The starting design was a nanobody set against the DNA primase/polymerase bifunctional N-terminal domain-containing protein. Every structure and binding outcome described here was computed, not measured.

Target sequence: MDTQIGEVNLDWIPLSGIRLGKAGVQFDAVRIDGDAGRCVADLMEELTGGDPGPIVADALGRRPVYFLVPPRSTSHRPWPRVARPFNSGGGRVSYVPVPALSGRTWPLSWRFPPSEADRFVHTPLLNSVAWQLR

Starting nanobody: QWQLVESGGGLVQAGGSLRLSCTASGFTSNIIWTGWYRQTAGNEREWVAFIMYRGIMIYADSVKGRFTISRDNAKNTVYLQMNSLKPEDTAVYYCAARVRTGGGRVRNYIYWGQGTPVTVSS

This is the structural model for those sequences.
């Protein structure tokens, strides 16, 4: 009964339910909505061989996908219009909904949870993929 | 058995160009991507460019606009055209392929060439 992808409890991941996490402190995020976001997640999976880092999907609304990346890694680089960085830059605080690793978290779920080896999505790779699929 | 053979490295002045080639042999149809990493002394290998089996091409920020990856499927060869070379491009360049192995849960394997040194002088 072995899990190959580590389940880790990082400080910014709630023990239960869903919590709004402030971007720019312990993580940044990139949001890509709908099927485009899911396509990017599929490509990141292929590129990394099944371990792209933490990715959250929301089943409702515009069905956003949040790619969780290192703090302060989304600034100072251009993003295509389909990709919206969350980093609390420019004097306006931004929040990202983060589900617990287990329990009831609908409509959010981890498409890919964080692990000790892959605590974050690789920002430069994500940026390059997003520009190819804009 | 899998084999990646690189060629095209060498010494070039800043602003110059080189074309690296990587020919795969012994392969069946399970390549996810072929691409290039580079390594400077004392540092980890960093990715440079990938071409996925569907043809999507991905570049590192540091080379975007200067390097072009391409593939000739008839020759099982991937090329890295390096233009406008800078001294910071000096490294050993490794061809790499990520392969999906058959049977059960796929393990992540990157197969590596032996590397081809590139030196860009001022």
């Amino acid at each position: 009964m072995d899990t190959q992808i580590g389940e880790v409890n990082l400080d910014w991941i709630p023990l239960s339910g869903i919590r709004l996490g402030k971007a720019g402190v312990q993580f940044d995020a990139v949001r890509i909505d709908g099927d485009a976001g899911r396509c990017v997640a599929d490509l990141m999976e292929e590129l990394t061989g099944g371990d792209p880092g933490p990715i959250v999907a929301d089943a409702l609304g515009r069905r956003p996908v949040y790619f969780l990346v290192p703090p302060r890694s989304t600034s100072h680089r251009p993003w295509p219009r389909v990709a919206r960085p969350f980093n609390s830059g420019g004097g306006r605080v931004s929040y990202v909904p983060v589900p617990a690793l287990s329990g009831r978290t609908w409509p959010l779920s981890w498409r890919f949870p964080p692990s000790e080896a892959d605590r974050f999505v690789h920002t430069p790779l994500l940026n390059s993929v997003a520009w190819q699929l804009r | 058995q899998w084999q990646l053979v690189e060629s095209g490295g060498g010494l070039v002045q800043a602003g110059g160009s080189l074309r690296l080639s990587c020919t795969a042999s012994g392969f069946t149809s399970n390549i996810i991507w072929t691409g290039w990493y580079r390594q400077t002394a004392g540092n980890e290998r960093e990715w440079v460019a990938f071409i996925m089996y569907r043809g999507i091409m991905i570049y590192a920020d540091s080379v975007k606009g200067r390097f072009t990856i391409s593939r000739d499927n008839a020759k099982n060869t991937v090329y890295l055209q390096m233009n406008s070379l800078k001294p910071e491009d000096t490294a050993v360049y490794y061809c790499a392929a990520r392969v999906r192995t058959g049977g059960g849960r796929v393990r992540n394997y990157i197969y590596w060439g032996q590397g081809t040194p590139v030196t860009v002088s001022s």

Residues are numbered sequentially along each chain, not by an antibody scheme. The binder lay across two helical stretches of the target. At the first, binder W33, F50 and M52 gathered around target L47, while binder I32 and R54 met target E46. At the second, binder W47 and I56 to Y59 covered target L125, S128, V129 and Q132. Binder D61 formed a salt bridge with target R77. Each round was built on and compared with the template, the best design so far.

## Round 1: M52->T

Binder M52, in CDR2, rested against target L43, E46 and L47. Its replacement by threonine ranked worse, and the variant could not be placed reliably. The shorter side chain probably gave up hydrophobic contact that this template relied on.

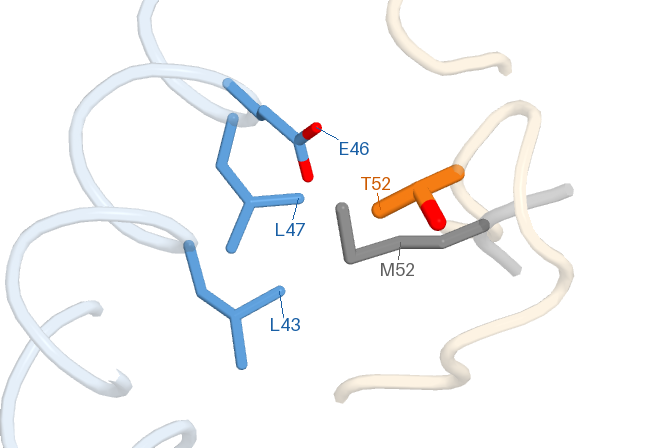
M52->T near target L43, E46 and L47, with the old side chain gray, the new one orange and target residues blue. Only one of the repeated predictions is pictured each time, with dashes for its possible hydrogen bonds; the text counts only contacts that most of the models share.

## Round 2: R98->Y

In CDR3, binder R98 hydrogen-bonded to the backbone of target L47 and touched target T48 and G49. Tyrosine was predicted to destabilize the complex. No dependable pose emerged, perhaps because a rigid ring could not reproduce arginine's reach to the backbone.

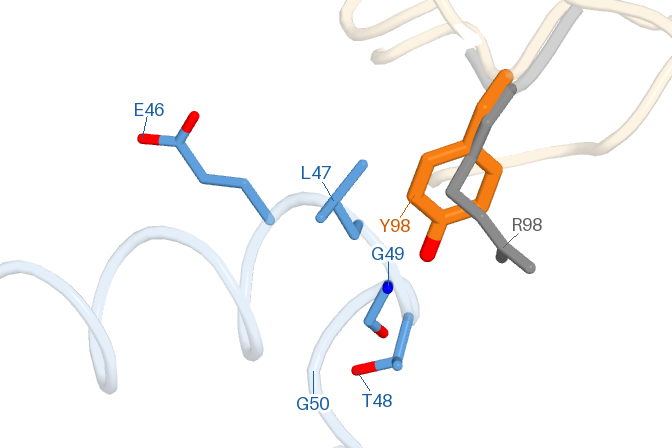
R98->Y overlaid on the template's pose, with target E46 to G50.

## Round 3: N108->L

Binder N108, also in CDR3, had no consistent target contact. Leucine underperformed in silico and left the pose uncertain. The template's contacts did not explain the loss.

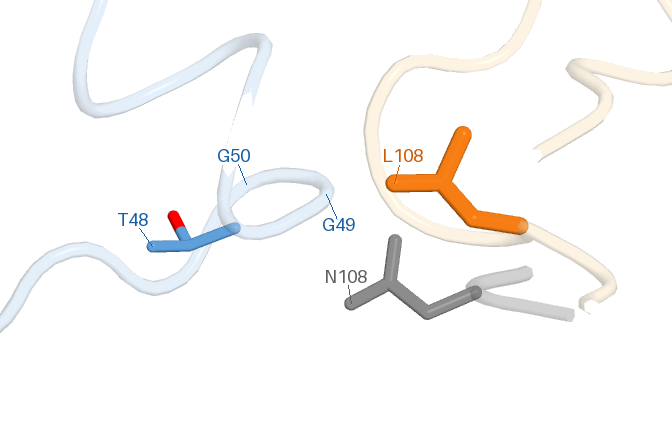
N108->L overlaid on the template's pose, with target T48, G49 and G50.

## Round 4: M52->T and Y53->S

Binder M52 lay on target L43, E46 and L47, whereas its neighbor Y53 only grazed target E46. The pair of replacements ranked worse, with no reliable placement. Shrinking both may have thinned the CDR2 surface, though serine's own effect was not isolated.

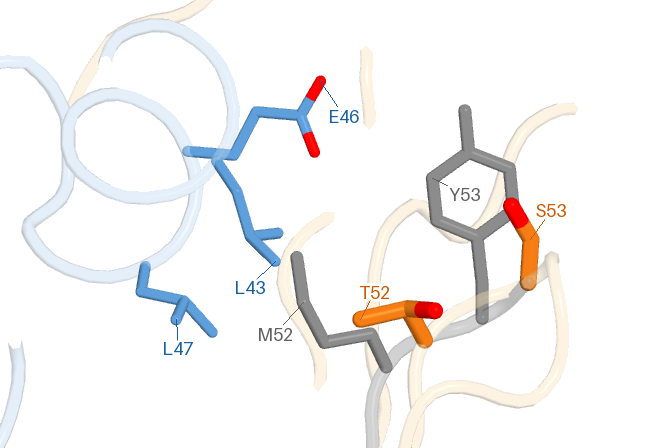
M52->T and Y53->S with target L43, E46 and L47.

## Round 5: I32->N

Binder I32, in CDR1, leaned on target E46. Asparagine was expected to hurt binding. Its contacts could not be assigned, but a polar amide may cover the nonpolar stem of glutamate less well than isoleucine.

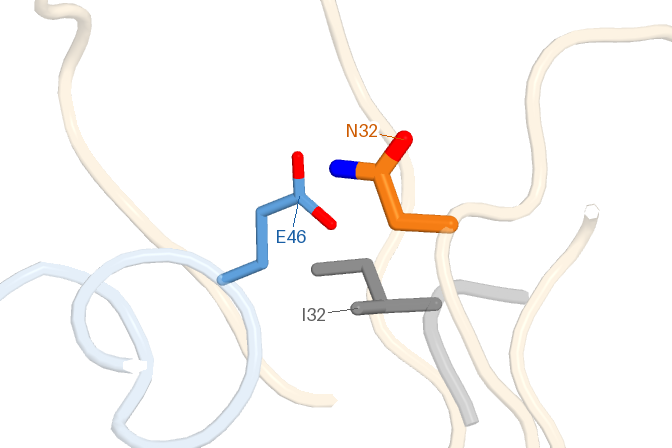
I32->N beside target E46.

## Round 6: M52->T and N108->T

Threonine replaced both binder M52, which contacted target L43, E46 and L47, and binder N108, which had no steady partner. The variant underperformed in silico and lacked a trustworthy pose. As in round 1, lost methionine contacts could have been enough to explain this.

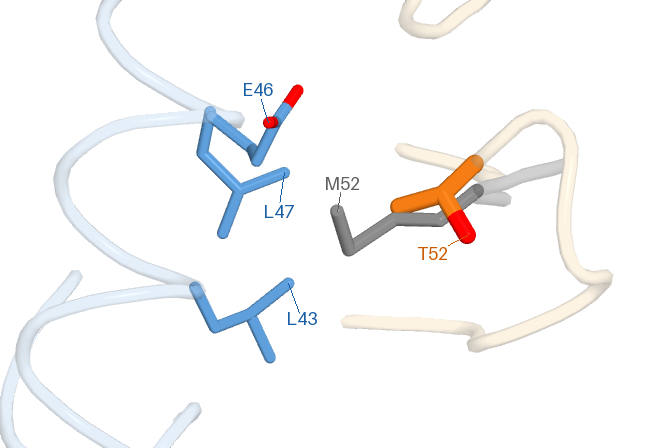
M52->T with target L43, E46 and L47.

## Round 7: I58->V and R98->W

Binder I58, in CDR2, sat against target S128, V129 and Q132, while binder R98 bonded to the backbone of target L47. Together the replacements were predicted to destabilize the complex, and the pose was unresolved. Another aromatic ring at position 98 was a plausible cause, but this round alone could not separate the two.

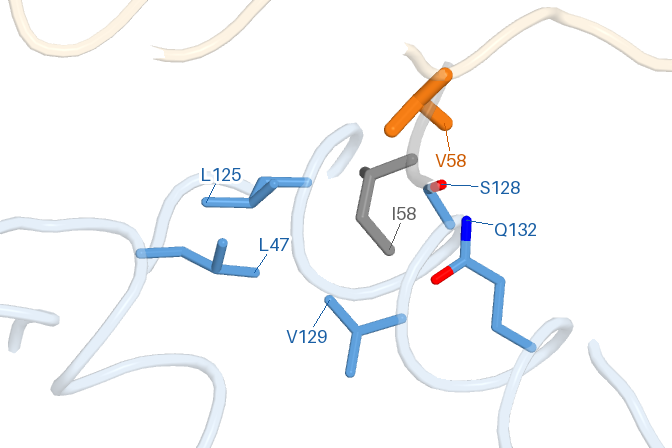
I58->V with target L47, L125, S128, V129 and Q132.

## Round 8: I58->V

Binder I58, beside target S128, V129 and Q132, was now shortened alone. The variant ranked about the same, so the starting design remained the template. Valine contacted target L47, L125, S128 and V129, suggesting that either branched side chain fitted. This pointed to R98->W as the liability in round 7.

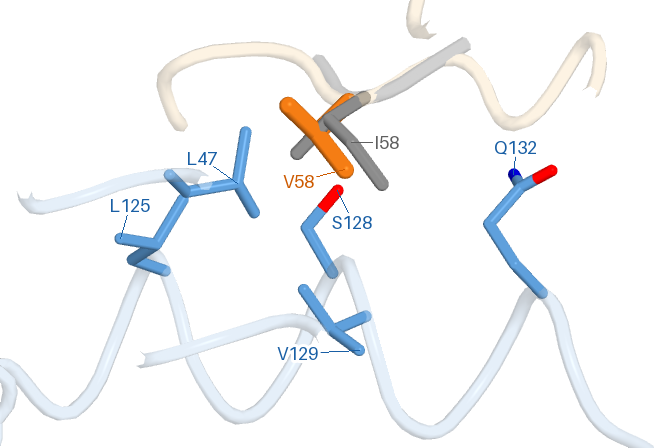
I58->V among target L47, L125, S128, V129 and Q132.

## Round 9: V106->K

Binder V106, in CDR3, made no lasting contact with the target. Lysine outperformed it in silico and entered the template. It too lacked a steady partner, so contacts did not explain the gain, although a charged residue may suit an exposed loop better.

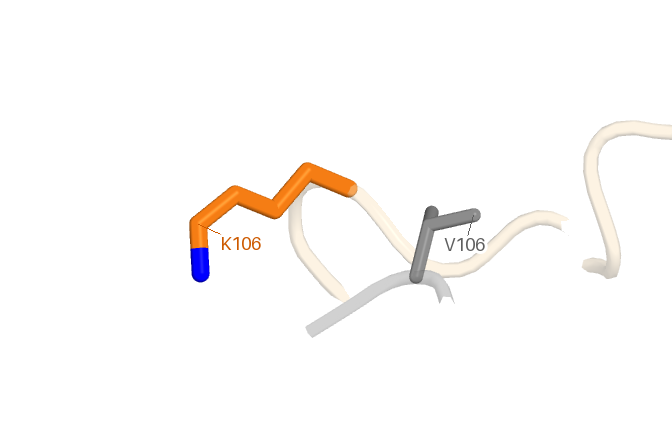
V106->K, with no target residue close enough to draw.

## Round 10: F50->R and R54->Y

In CDR2, binder F50 pressed on target L47, and binder R54 formed a salt bridge with target E46. The double replacement ranked far worse and could not be positioned with confidence. Putting a charge beside leucine, removing the salt bridge, or both may have been responsible.

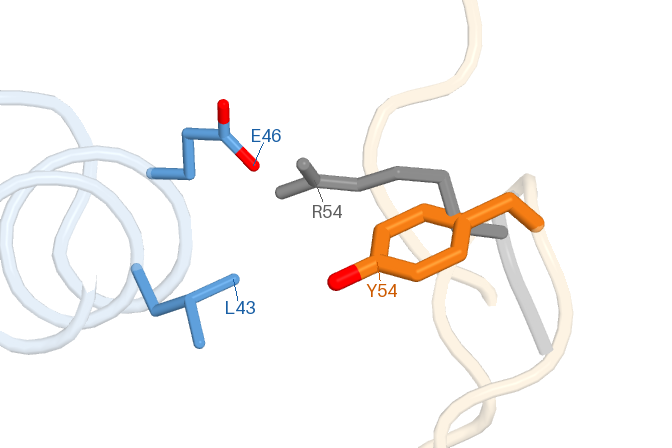
R54->Y overlaid on the template's pose, with target L43 and E46.

## Round 11: W33->T

Binder W33, in CDR1, lay against target L47 and hydrogen-bonded to its backbone. Threonine was expected to hurt binding severely. No reliable pose was found, and so small a residue probably could supply neither the indole's broad surface nor a donor within reach.

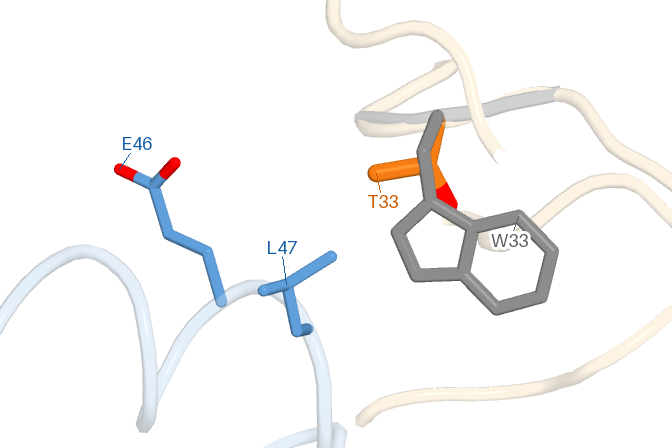
W33->T overlaid on the template's pose, with target E46 and L47.

## Round 12: F50->Y and R98->K

In this template, binder F50 touched target L47 and binder R98 touched target G49. The two conservative replacements were predicted to destabilize the complex greatly, leaving its geometry uncertain. A hydroxyl in a nonpolar site or the loss of the guanidinium group could have contributed, but neither was tested alone.

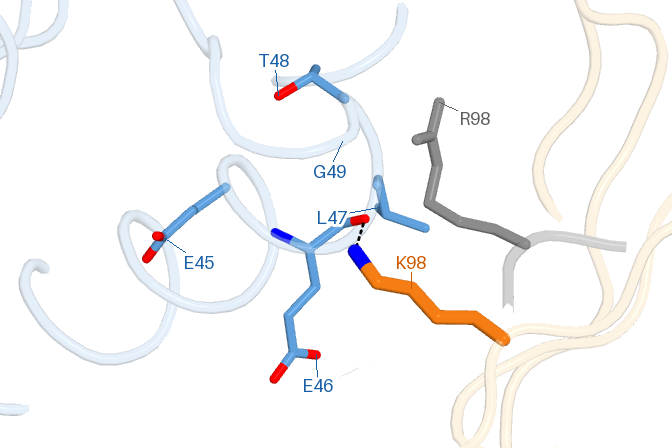
R98->K with target E45 to G49.

## Round 13: I110->L

Binder I110, in CDR3, had no persistent target contact. Leucine was predicted to stabilize the complex and was carried forward with K106. It made no steady contact itself, but binder W33 gained a hydrogen bond to the backbone of target E46, and binder K106 gained a salt bridge with target D51. Moving the side chain's branch point may have let the loop settle differently.

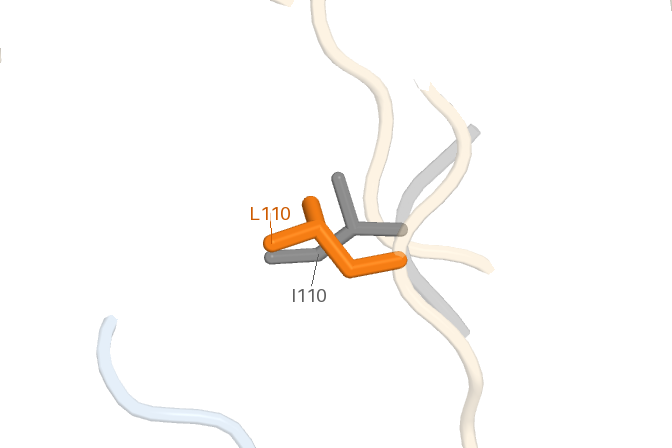
I110->L, with no target residue close enough to draw.

## Round 14: M52->T

In the updated template, binder M52 still met target L43, E46 and L47. Threonine again ranked worse and was not kept. This time it could be placed, and it only brushed target L43 and L47, consistent with a loss of hydrophobic contact.

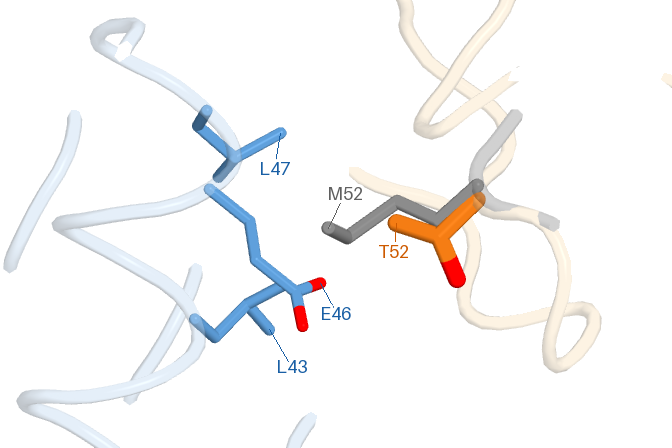
M52->T beside target L43, E46 and L47.

## Round 15: M52->T and R107->D

Binder M52 contacted target L43, E46 and L47, while binder R107, in CDR3, had no regular partner. The combination ranked far better and became the template. T52 again only skimmed target L43 and L47, D107 made no steady contact, and binder I56 lost its contact with target L43.

Because this variant differed from that of round 14 only by R107->D, the gain was attributable to aspartate, at least alongside T52. The contacts did not explain it. Reversing one charge in an otherwise basic stretch may have reduced repulsion within CDR3. D107 was never tested with M52.

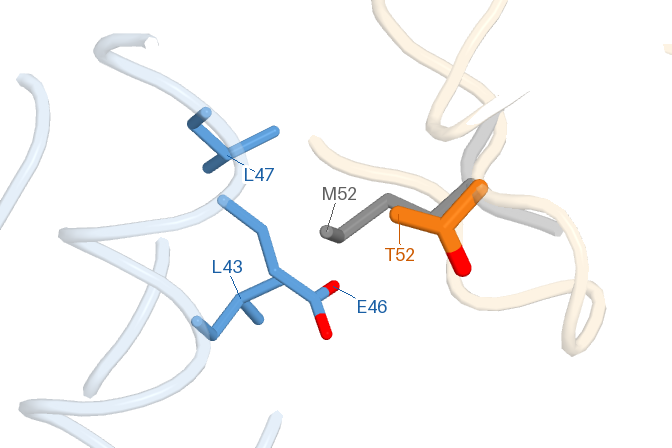
M52->T near target L43, E46 and L47.

## Round 16: K106->R

Binder K106 lay against target D51 and formed a salt bridge with it. Arginine performed comparably in silico, and the template kept lysine. Both interactions persisted, suggesting that either long, positive side chain served.

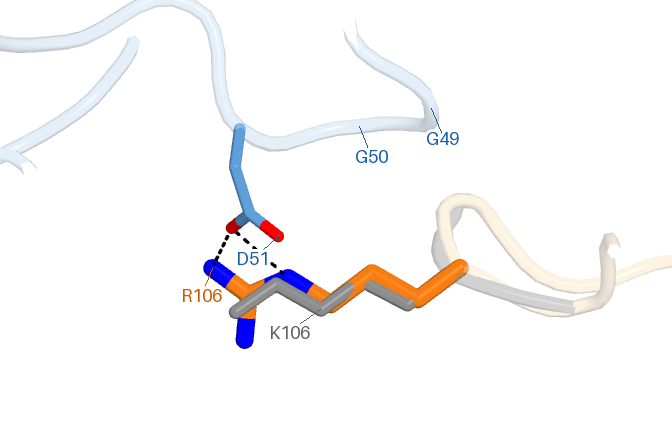
K106->R with target G49, G50 and D51.

## The final design and the target's preferences

The best design was that of round 15. It carried M52->T, V106->K, R107->D and I110->L, ranked far better than the start, and had a confidently predicted interface.

Final nanobody: QWQLVESGGGLVQAGGSLRLSCTASGFTSNIIWTGWYRQTAGNEREWVAFITYRGIMIYADSVKGRFTISRDNAKNTVYLQMNSLKPEDTAVYYCAARVRTGGGRKDNYLYWGQGTPVTVSS

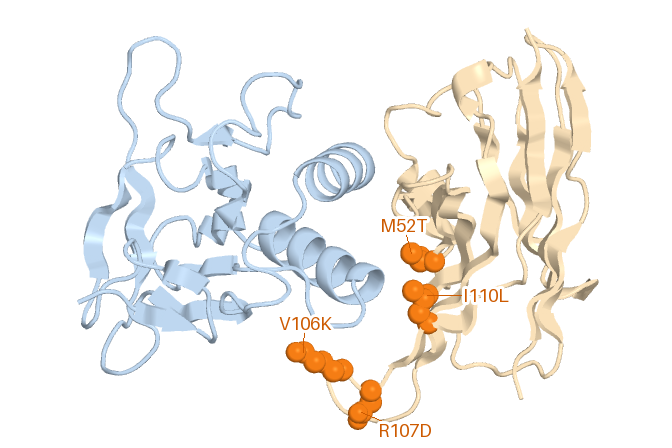
The whole final complex, with the target pale blue, the binder pale orange and side chains that differ from the start as orange spheres.

The predictions favored a hydrophobic center, with aromatic binder W33 and F50 on target L47 and nonpolar binder I32 on target E46. W33 also bonded to the backbone of both target residues. Binder W47, I56 and I58 covered the second helix, with valine tolerated at 58. The backbone of binder Y59 bonded to target S128, and binder D61 paired with target R77, though neither was varied.

In CDR3, the predictions favored keeping binder R98 and N108 against target G49 and placing positive side chains opposite acidic ones: binder R105 at target E45, and lysine or arginine at binder position 106 for target D51. They also favored binder D107 and L110, which apparently acted indirectly.

They argued against a small residue at binder position 33, a polar one at 32, aromatics at 98, leucine at 108, and threonine at 52 without D107. Replacing binder F50 or R54 also looked risky, although that evidence came only from paired replacements.